An arginine stands on a helical face of the target, a DUF507 domain-containing protein from Candidatus Paceibacterota, close to a stretch of hydrophobic side chains. The binder is an antibody Fv.

The target, possibly one domain of the full protein: MNTNSDYQQVLDTFKEHLLASGVPEQETGFILGRILRKIVEEVAEHIKNTVGEDVINTQQAEIARLFQEKAGQTIDSYRMQVVEKLLAEYEAA

The starting Fv: VH: EVQLQESGTELVKPGASVKISCKASGYNSFLNDMHWVKQRPEQGLEWIGYILPDYGEIKYNEKFKVKATLTADQSSSTAYMQLNSLTSEDSAVYFCKRVNILLKYKEYWGQGTTLTVSS VL: DIELTQSPSSLSASLGGKVTITCKASQDISDSLGWYQHKPGKGPRLLIHYASSLQPGIPSRFRGSGSGRDYSFSISNLEGGDIATYYCLQHYSSYTFGGGTKLEIK

This is the structural model for those sequences.
Amino acid sequence: MNTNSDYQQVLDTFKEHLLASGVPEQETGFILGRILRKIVEEVAEHIKNTVGEDVINTQQAEIARLFQEKAGQTIDSYRMQVVEKLLAEYEAA
Amino acid sequence: EVQLQESGTELVKPGASVKISCKASGYNSFLNDMHWVKQRPEQGLEWIGYILPDYGEIKYNEKFKVKATLTADQSSSTAYMQLNSLTSEDSAVYFCKRVNILLKYKEYWGQGTTLTVSS
Amino acid sequence: DIELTQSPSSLSASLGGKVTITCKASQDISDSLGWYQHKPGKGPRLLIHYASSLQPGIPSRFRGSGSGRDYSFSISNLEGGDIATYYCLQHYSSYTFGGGTKLEIK
């Protein structure tokens, strides 16, 4: 089971912000869905750039360990940085 | 090479529930969307939903939101789909699909699970 | 919520010929459209991703094009192995299959 309580709480808080700003609930789902996909893609791209495509293709079990060694942080920590960045960028737009 | 193994063919009675599994071999579950697709001969393909366990994200086609429940067990690299309150309209082949986001969205498909609902 | 209208629903063509299938989205989907081949007894196979990007191992006689709401898929130099049902799939918001196009070769 993959539990991401801090991550989910940030997204839930942002959804509440959108609702309070007058965004219809149906549109909040669309907005969050697109932001989530950007988060997933940015994290994936950084992982690939950090550990290299050879590791991605041949050593998938080692990705998290090698990322932490080379980037000096866990994938979960980096994901939270991306979440905060992209939510801030959305609000500034 | 990643292979997906779905649970076997099911023959069930109307009103029952069934849980179909999809196990990935030789992989971790990192950044993989696990999708489910329904195929009926005259109805074509219908997307049911996906689960991304790493992010705790589950999305459903609205048509299937009540019918289907998606779960995953990352330690066993297995995705599950439970179908409830079965009727003859649920008789179909159900495919699982794994999408590896790190490998440019490379797709892996299961062999399909045939579900027959008859009284 | 995004609908795809795929045309035609069926078609028949000769070996060595060319066919074209269209897919129209109910809104702009920014090239987020895939094309699949589905043969009985097998899982679907992705041929083209992001409207025009050919998947590894797929022959270049398969082509995709289009933008916005309007997308096309073609198969040139038709072979017997191309007998299948073809689907578009949008992946811009959620996922939606088109109605499919059954290809027969006479």
């Amino acid at each position: 089971m993959n539990t991401n309580s801090d991550y989910q709480q940030v997204l839930d808080t942002f959804k509440e912000h959108l609702l309070a700003s007058g965004v219809p609930e149906q549109e909040t789902g669309f907005i969050l869905g697109r932001i989530l996909r950007k988060i997933v893609e940015e994290v994936a791209e950084h992982i690939k750039n950090t550990v290299g495509e050879d590791v991605i293709n041949t050593q998938q079990a080692e990705i998290a360990r090698l990322f932490q060694e080379k980037a000096g942080q866990t994938i979960d920590s980096y994901r939270m940085q991306v979440v905060e960045k992209l939510l801030a960028e959305y609000e500034a737009a | 090479e990643v292979q997906l193994q779905e649970s076997g063919t099911e023959l069930v009675k109307p009103g029952a529930s069934v849980k179909i599994s999809c196990k990935a071999s030789g992989y971790n579950s990192f950044l993989n969307d696990m999708h489910w697709v329904k195929q009926r001969p005259e109805q074509g393909l219908e997307w049911i939903g996906y689960i991304l366990p790493d992010y705790g994200e589950i999305k459903y086609n609205e048509k299937f939101k009540v019918k289907a429940t998606l779960t995953a067990d990352q330690s066993s690299s297995t995705a599950y789909m439970q179908l409830n309150s079965l009727t003859s309209e649920d008789s179909a082949v159900y495919f699982c699909k794994r999408v590896n986001i790190l490998l440019k969205y490379k797709e892996y498909w299961g062999q399909g699970t045939t579900l027959t609902v008859s009284s | 919520d995004i609908e795809l209208t795929q045309s035609p629903s069926s078609l028949s063509a000769s070996l060595g010929g060319k066919v074209t299938i269209t897919c129209k989205a109910s809104q702009d989907i920014s090239d987020s459209l895939g094309w699949y081949q589905h043969k009985p007894g097998k899982g679907p196979r992705l041929l083209i991703h992001y409207a025009s990007s050919l998947q590894p191992g797929i022959p270049s006689r398969f082509r995709g094009s289009g933008s916005g709401r309007d997308y096309s898929f073609s198969i040139s130099n038709l072979e017997g192995g191309d007998i299948a049902t073809y689907y578009c799939l949008q992946h811009y918001s959620s996922y939606t299959f088109g109605g499919g196009t059954k290809l027969e070769i006479k």

Numbering runs sequentially along each chain, and antibody residues are marked VH or VL. Nothing here is measured: the structures are computed, and each swap's effect is inferred from how a prediction rates the interface.

At the start, the arginine, target Arg37, meets VH Asp33, Tyr50 and Glu57. CDR-H1 and CDR-H3 reach the hydrophobic stretch around target Val40, Ala44, Ile47 and Ile56, while CDR-L3 lies against target Phe30. Each mutant is made from, and compared with, the best design so far, called the template.

## VH E57D

What happens when VH E57D shortens an acidic side chain in CDR-H2? The swap is predicted to stabilize the complex. Like the glutamate, the aspartate rests against target Leu36 and forms a salt bridge with Arg37, so the contacts do not explain the gain. A shorter side chain may simply have less freedom to lose on binding. This mutant becomes the template.

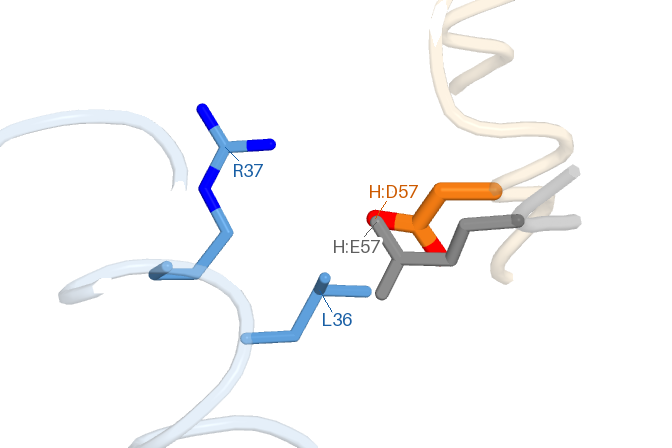
VH E57D beside target Leu36 and Arg37, with the old side chain in gray, the new one in orange and target residues in blue. These views use one predicted model apiece and draw its polar contacts as dashes; the text follows the consensus of the predictions, so the two can differ.

## VL S93K

How does CDR-L3 take a long, positively charged side chain, as in VL S93K? The mutant comes out behind in the prediction. Lysine keeps the serine's contact with target Phe30, but neighboring VL Tyr92 loses touch with target Arg34, while VH Tyr27 picks up target Ala61. Extra bulk and positive charge near an arginine may unsettle the loop. The serine stays.

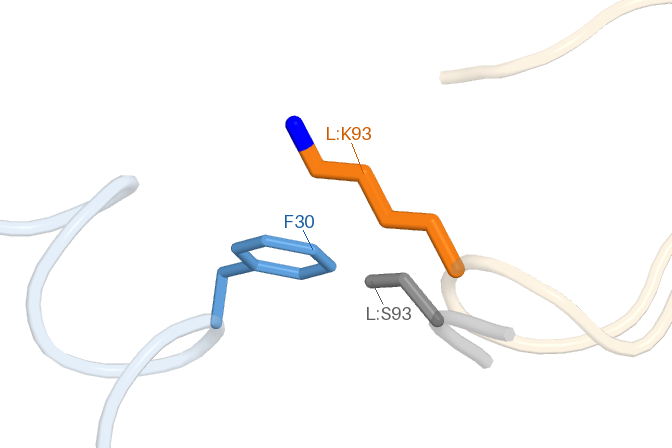
VL S93K with target Phe30.

## VH L31E

What does VH L31E do by putting an acid in place of a CDR-H1 leucine? Predicted binding is about the same. The leucine only grazes target Ala44 and Ile47, whereas glutamate lies against Val43 and Ala44 and forms a salt bridge with Arg79. Among other shifts, however, VH Asp57 loses its bridge to target Arg37. The gains and losses may cancel, and the template keeps its leucine.

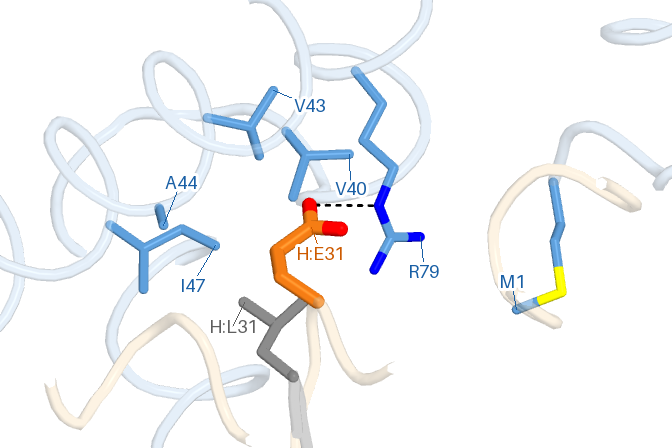
VH L31E among target Met1, Val40, Val43, Ala44, Ile47 and Arg79.

## VL S93G

And if VL S93G removes the side chain from that CDR-L3 position altogether? This is predicted to improve binding. Where serine leaned on target Phe30, glycine just brushes Gly29, Phe30, Gly33 and Arg34. Over in CDR-H2, VH Asp57 gives up target Arg37, hydrogen-bonds to Tyr7 and Gln8, and settles against Tyr7.

Together with the lysine result, this suggests that a small, flexible residue here helps the Fv seat itself on the helix. The glycine joins VH Asp57 in the template.

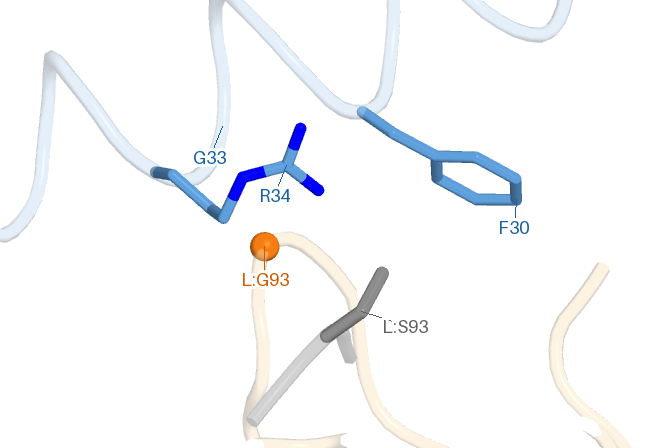
VL S93G near target Phe30, Gly33 and Arg34.

## VH Y105E

What follows when VH Y105E replaces a CDR-H3 tyrosine with an acid? The swap is predicted to destabilize the complex severely. The tyrosine hydrogen-bonds to target Glu41, but the glutamate finds no lasting partner. Adjacent VH Lys104 forms a salt bridge with that target residue instead, without making up the loss. Repulsion between the two glutamates is a likely cause, so the tyrosine remains.

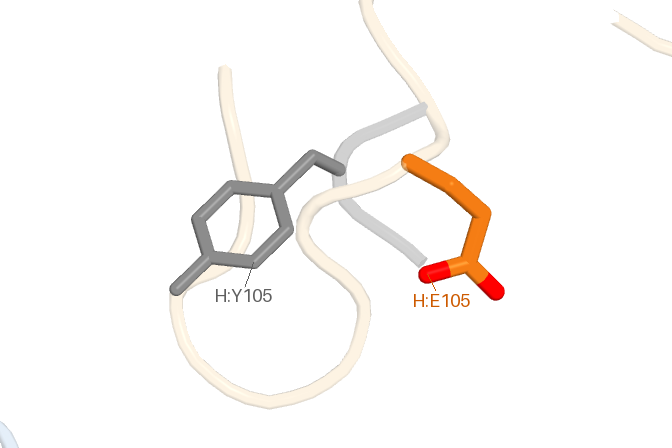
VH Y105E, with the old binder laid onto the new pose and no target residue near enough to draw.

## VH D57E

With VL Gly93 now in place, how does the reversal VH D57E fare? It comes out far behind in the prediction. The aspartate's hydrogen bonds to target Tyr7 and Gln8 disappear, and glutamate merely rests on Leu36. VH Asp54 also loses its backbone hydrogen bond to target Asn4. The charge is identical, so the extra methylene probably carries the carboxylate out of position. Aspartate is retained.

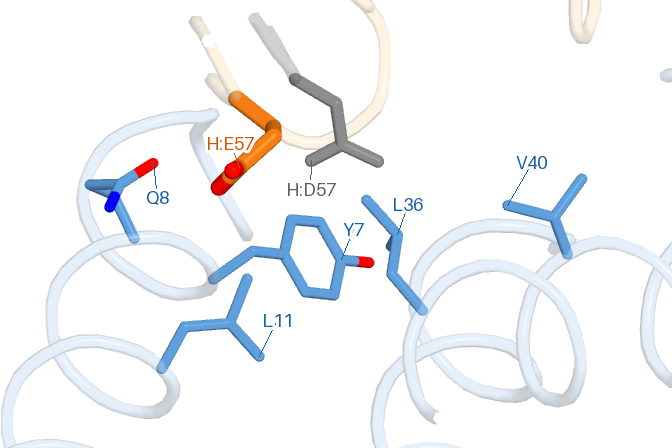
VH D57E with target Tyr7, Gln8, Leu11, Leu36 and Val40.

## VH D57S

What about VH D57S, which offers a small, neutral hydroxyl at the same CDR-H2 position? It is predicted to impair binding. Serine makes only glancing contact with target Leu36 and leaves Tyr7 and Gln8 unpaired. VH Asp54 gains a salt bridge to target Arg79, but CDR-H1 loses contacts with Ile47 and Gln60. Shortness alone seems insufficient, as serine lacks the carboxylate's reach and its ability to accept several hydrogen bonds. The template is unchanged.

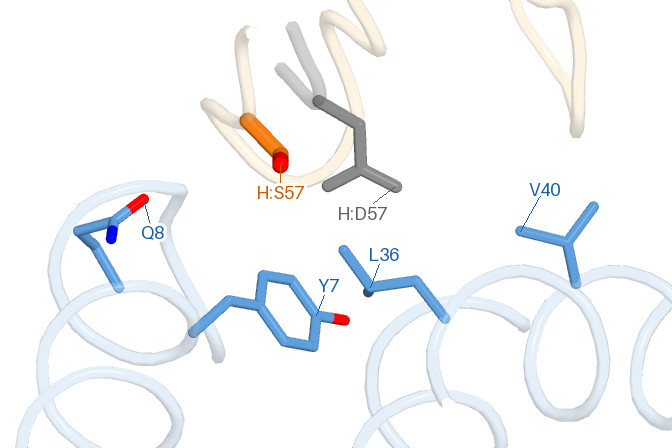
VH D57S with target Tyr7, Gln8, Leu36 and Val40.

## VH D57P

How does the loop respond to the rigid ring of VH D57P? The prediction puts this mutant well behind, by a large margin. Proline holds no stable contact with the target, the Fv shifts its pose, and the salt bridge from VH Asp33 to target Arg37 breaks. Proline cannot reproduce the aspartate's bonds to target Tyr7 and Gln8, and it may also distort the backbone. Aspartate stays, the favorite of the four residues tried here.

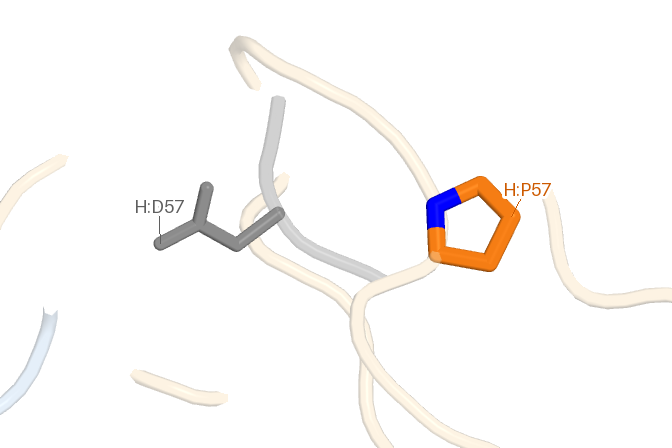
VH D57P, with the old binder laid onto the new pose and no target residue within drawing range.

## VH D33N

What is the effect of VH D33N, which keeps a CDR-H1 side chain's shape but removes its charge? A large destabilization of the complex is predicted. Aspartate forms a salt bridge with target Arg37, and with asparagine the Fv can no longer be placed reliably on the target. The new contacts are therefore unknown, but so small a change in shape points to the charge as what matters. The swap is dropped.

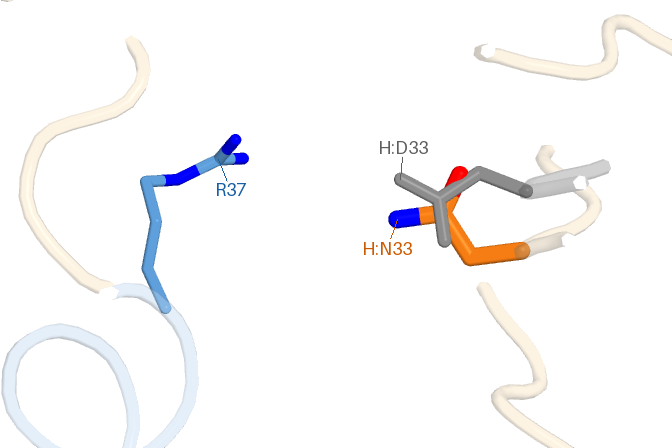
VH D33N with target Arg37.

## VH L52Q

Where does VH L52Q lead, exchanging a CDR-H2 leucine for a polar residue of similar size? It is predicted to impair binding greatly. Leucine sits against target Val40, whereas the glutamine mutant has no trustworthy modelled arrangement. A plausible reason is that an amide must shed water to lie on valine, which offers no hydrogen bond in return. Leucine is kept.

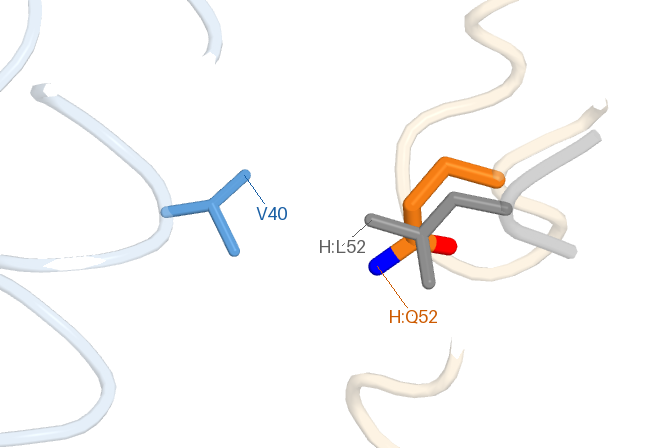
VH L52Q with target Val40.

## VH Y55F

What changes when VH Y55F takes the hydroxyl off a CDR-H2 ring? The mutant comes out ahead in the prediction. Phenylalanine preserves the tyrosine's contacts with target Tyr7, Val40 and Arg79, along with the backbone hydrogen bond to Gln8, and it adds Val43. This largely nonpolar pocket appears to suit a ring with no hydroxyl to bury. Although VH Tyr105 loses its hydrogen bond to target Glu41, the swap enters the template.

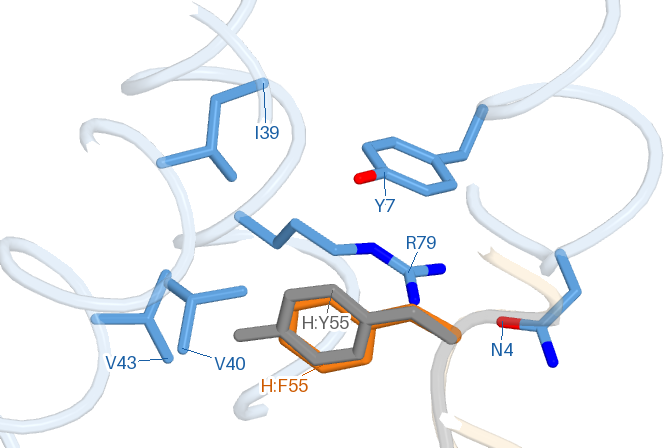
VH Y55F among target Asn4, Tyr7, Ile39, Val40, Val43 and Arg79.

## VH D33E

Back in CDR-H1, what if VH D33E keeps the charge and lengthens the side chain? The prediction barely moves. Glutamate maintains the salt bridge to target Arg37. VH Tyr50 stops leaning on that arginine, VL Tyr95 gains a hydrogen bond to it, and VH Tyr105 regains target Glu41. Set beside the asparagine mutant, this suggests that the position needs negative charge but is forgiving about length. With no clear gain, aspartate stays.

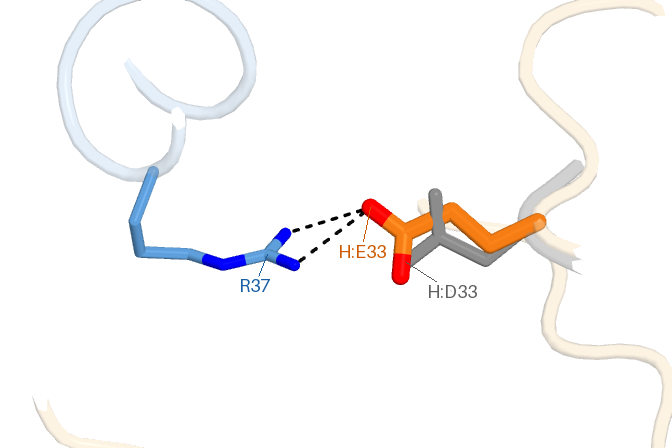
VH D33E with target Arg37.

## VH L103D

How does CDR-H3 fare with the small acid of VH L103D in place of leucine? The swap is predicted to destabilize the complex. Leucine lies against target Ile56, but aspartate keeps no consistent contact. VH Phe30 moves onto target Ile56 and off Ile75, and the backbone bond from VH Asp54 to target Asn4 is lost. A carboxylate is probably a poor match for this hydrophobic spot, and the template keeps leucine.

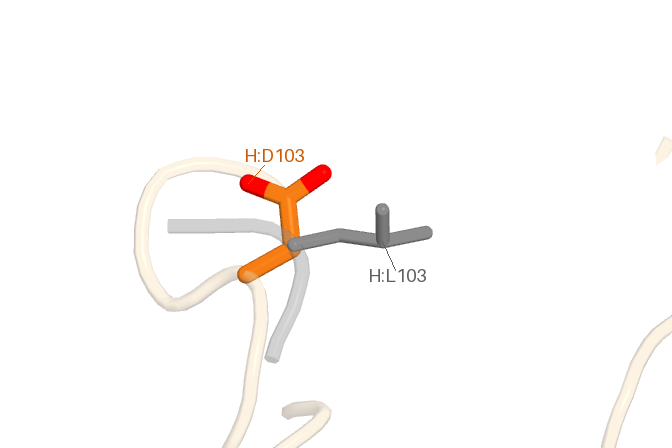
VH L103D, with the old binder laid onto the new pose and no target residue close enough to show.

## VH F55R

What does VH F55R bring, with a long positive side chain in place of the CDR-H2 ring? Binding is predicted to be badly impaired. Phenylalanine nestles among target Tyr7, Val40, Val43 and Arg79, while the arginine mutant yields no dependable docked structure. Placing a positive charge between valines and beside another arginine is likely costly, which fits the earlier preference for the less polar ring. Phenylalanine remains.

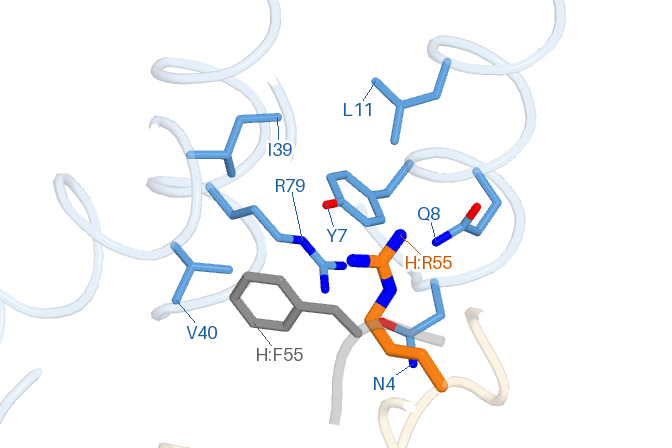
VH F55R, laid onto the earlier design's pose, with target Asn4, Tyr7, Gln8, Leu11, Ile39, Val40 and Arg79.

## VH Y50K

And what of VH Y50K, a lysine at the start of CDR-H2? This mutant falls far behind in the prediction. Tyrosine both hydrogen-bonds to target Arg37 and lies against it. Lysine has no enduring target contact, and the salt bridge from VH Asp33 vanishes too. The lysine may repel the arginine or compete with it for the aspartate. Tyrosine is retained.

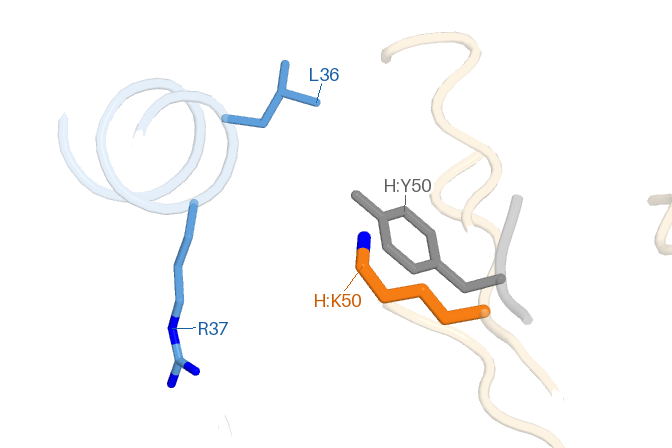
VH Y50K with target Leu36 and Arg37.

## VH L103F

How does a larger hydrophobic side chain do in CDR-H3, with VH L103F? It is predicted to impair binding. The ring lies against target Glu53 rather than the leucine's partner, Ile56. As in the aspartate mutant, VH Phe30 loses target Ile75, VH Tyr50 stops leaning on Arg37, and VH Asp54 lets go of Asn4. Both results suggest that leucine's shape matters as well as its hydrophobicity, so it stays.

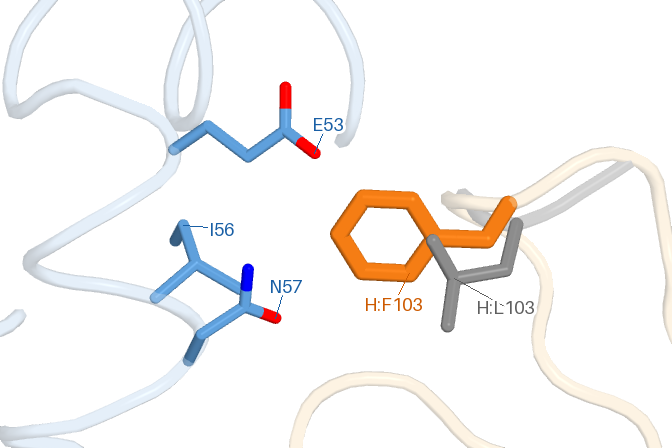
VH L103F, with the old binder laid onto the new pose, near target Glu53, Ile56 and Asn57.

## What this target wants

The best design carries VH Y55F/E57D and VL S93G. It comes out far ahead of the starting Fv in the prediction, with a confidently modelled interface.

Its sequence: VH: EVQLQESGTELVKPGASVKISCKASGYNSFLNDMHWVKQRPEQGLEWIGYILPDFGDIKYNEKFKVKATLTADQSSSTAYMQLNSLTSEDSAVYFCKRVNILLKYKEYWGQGTTLTVSS VL: DIELTQSPSSLSASLGGKVTITCKASQDISDSLGWYQHKPGKGPRLLIHYASSLQPGIPSRFRGSGSGRDYSFSISNLEGGDIATYYCLQHYGSYTFGGGTKLEIK

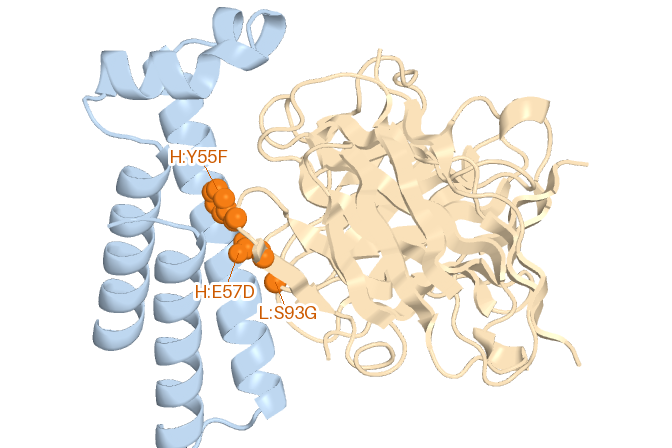
The whole final complex, with the target in pale blue, the binder in pale orange and side chains that differ from the start as orange spheres.

Around target Arg37, the predictions favor an acid at VH 33, either aspartate or glutamate, supported by tyrosine at VH 50. Along the hydrophobic stretch, they favor leucine at VH 52, phenylalanine at VH 55 in the pocket by target Val40 and Val43, and leucine at VH 103 against Ile56. VH Phe30, Ile101 and Leu102 also cover this surface, though they were never varied. Aspartate is preferred at VH 57, facing target Tyr7 and Gln8, and glycine at VL 93, near target Phe30. VH 31 accepts leucine or glutamate.

The predictions disfavor losing the charge at VH 33, adding positive charge at VH 50, VH 55 or VL 93, and placing an acid at VH 105 near target Glu41. They also weigh against glutamine at VH 52, aspartate or phenylalanine at VH 103, and glutamate, serine or proline at VH 57.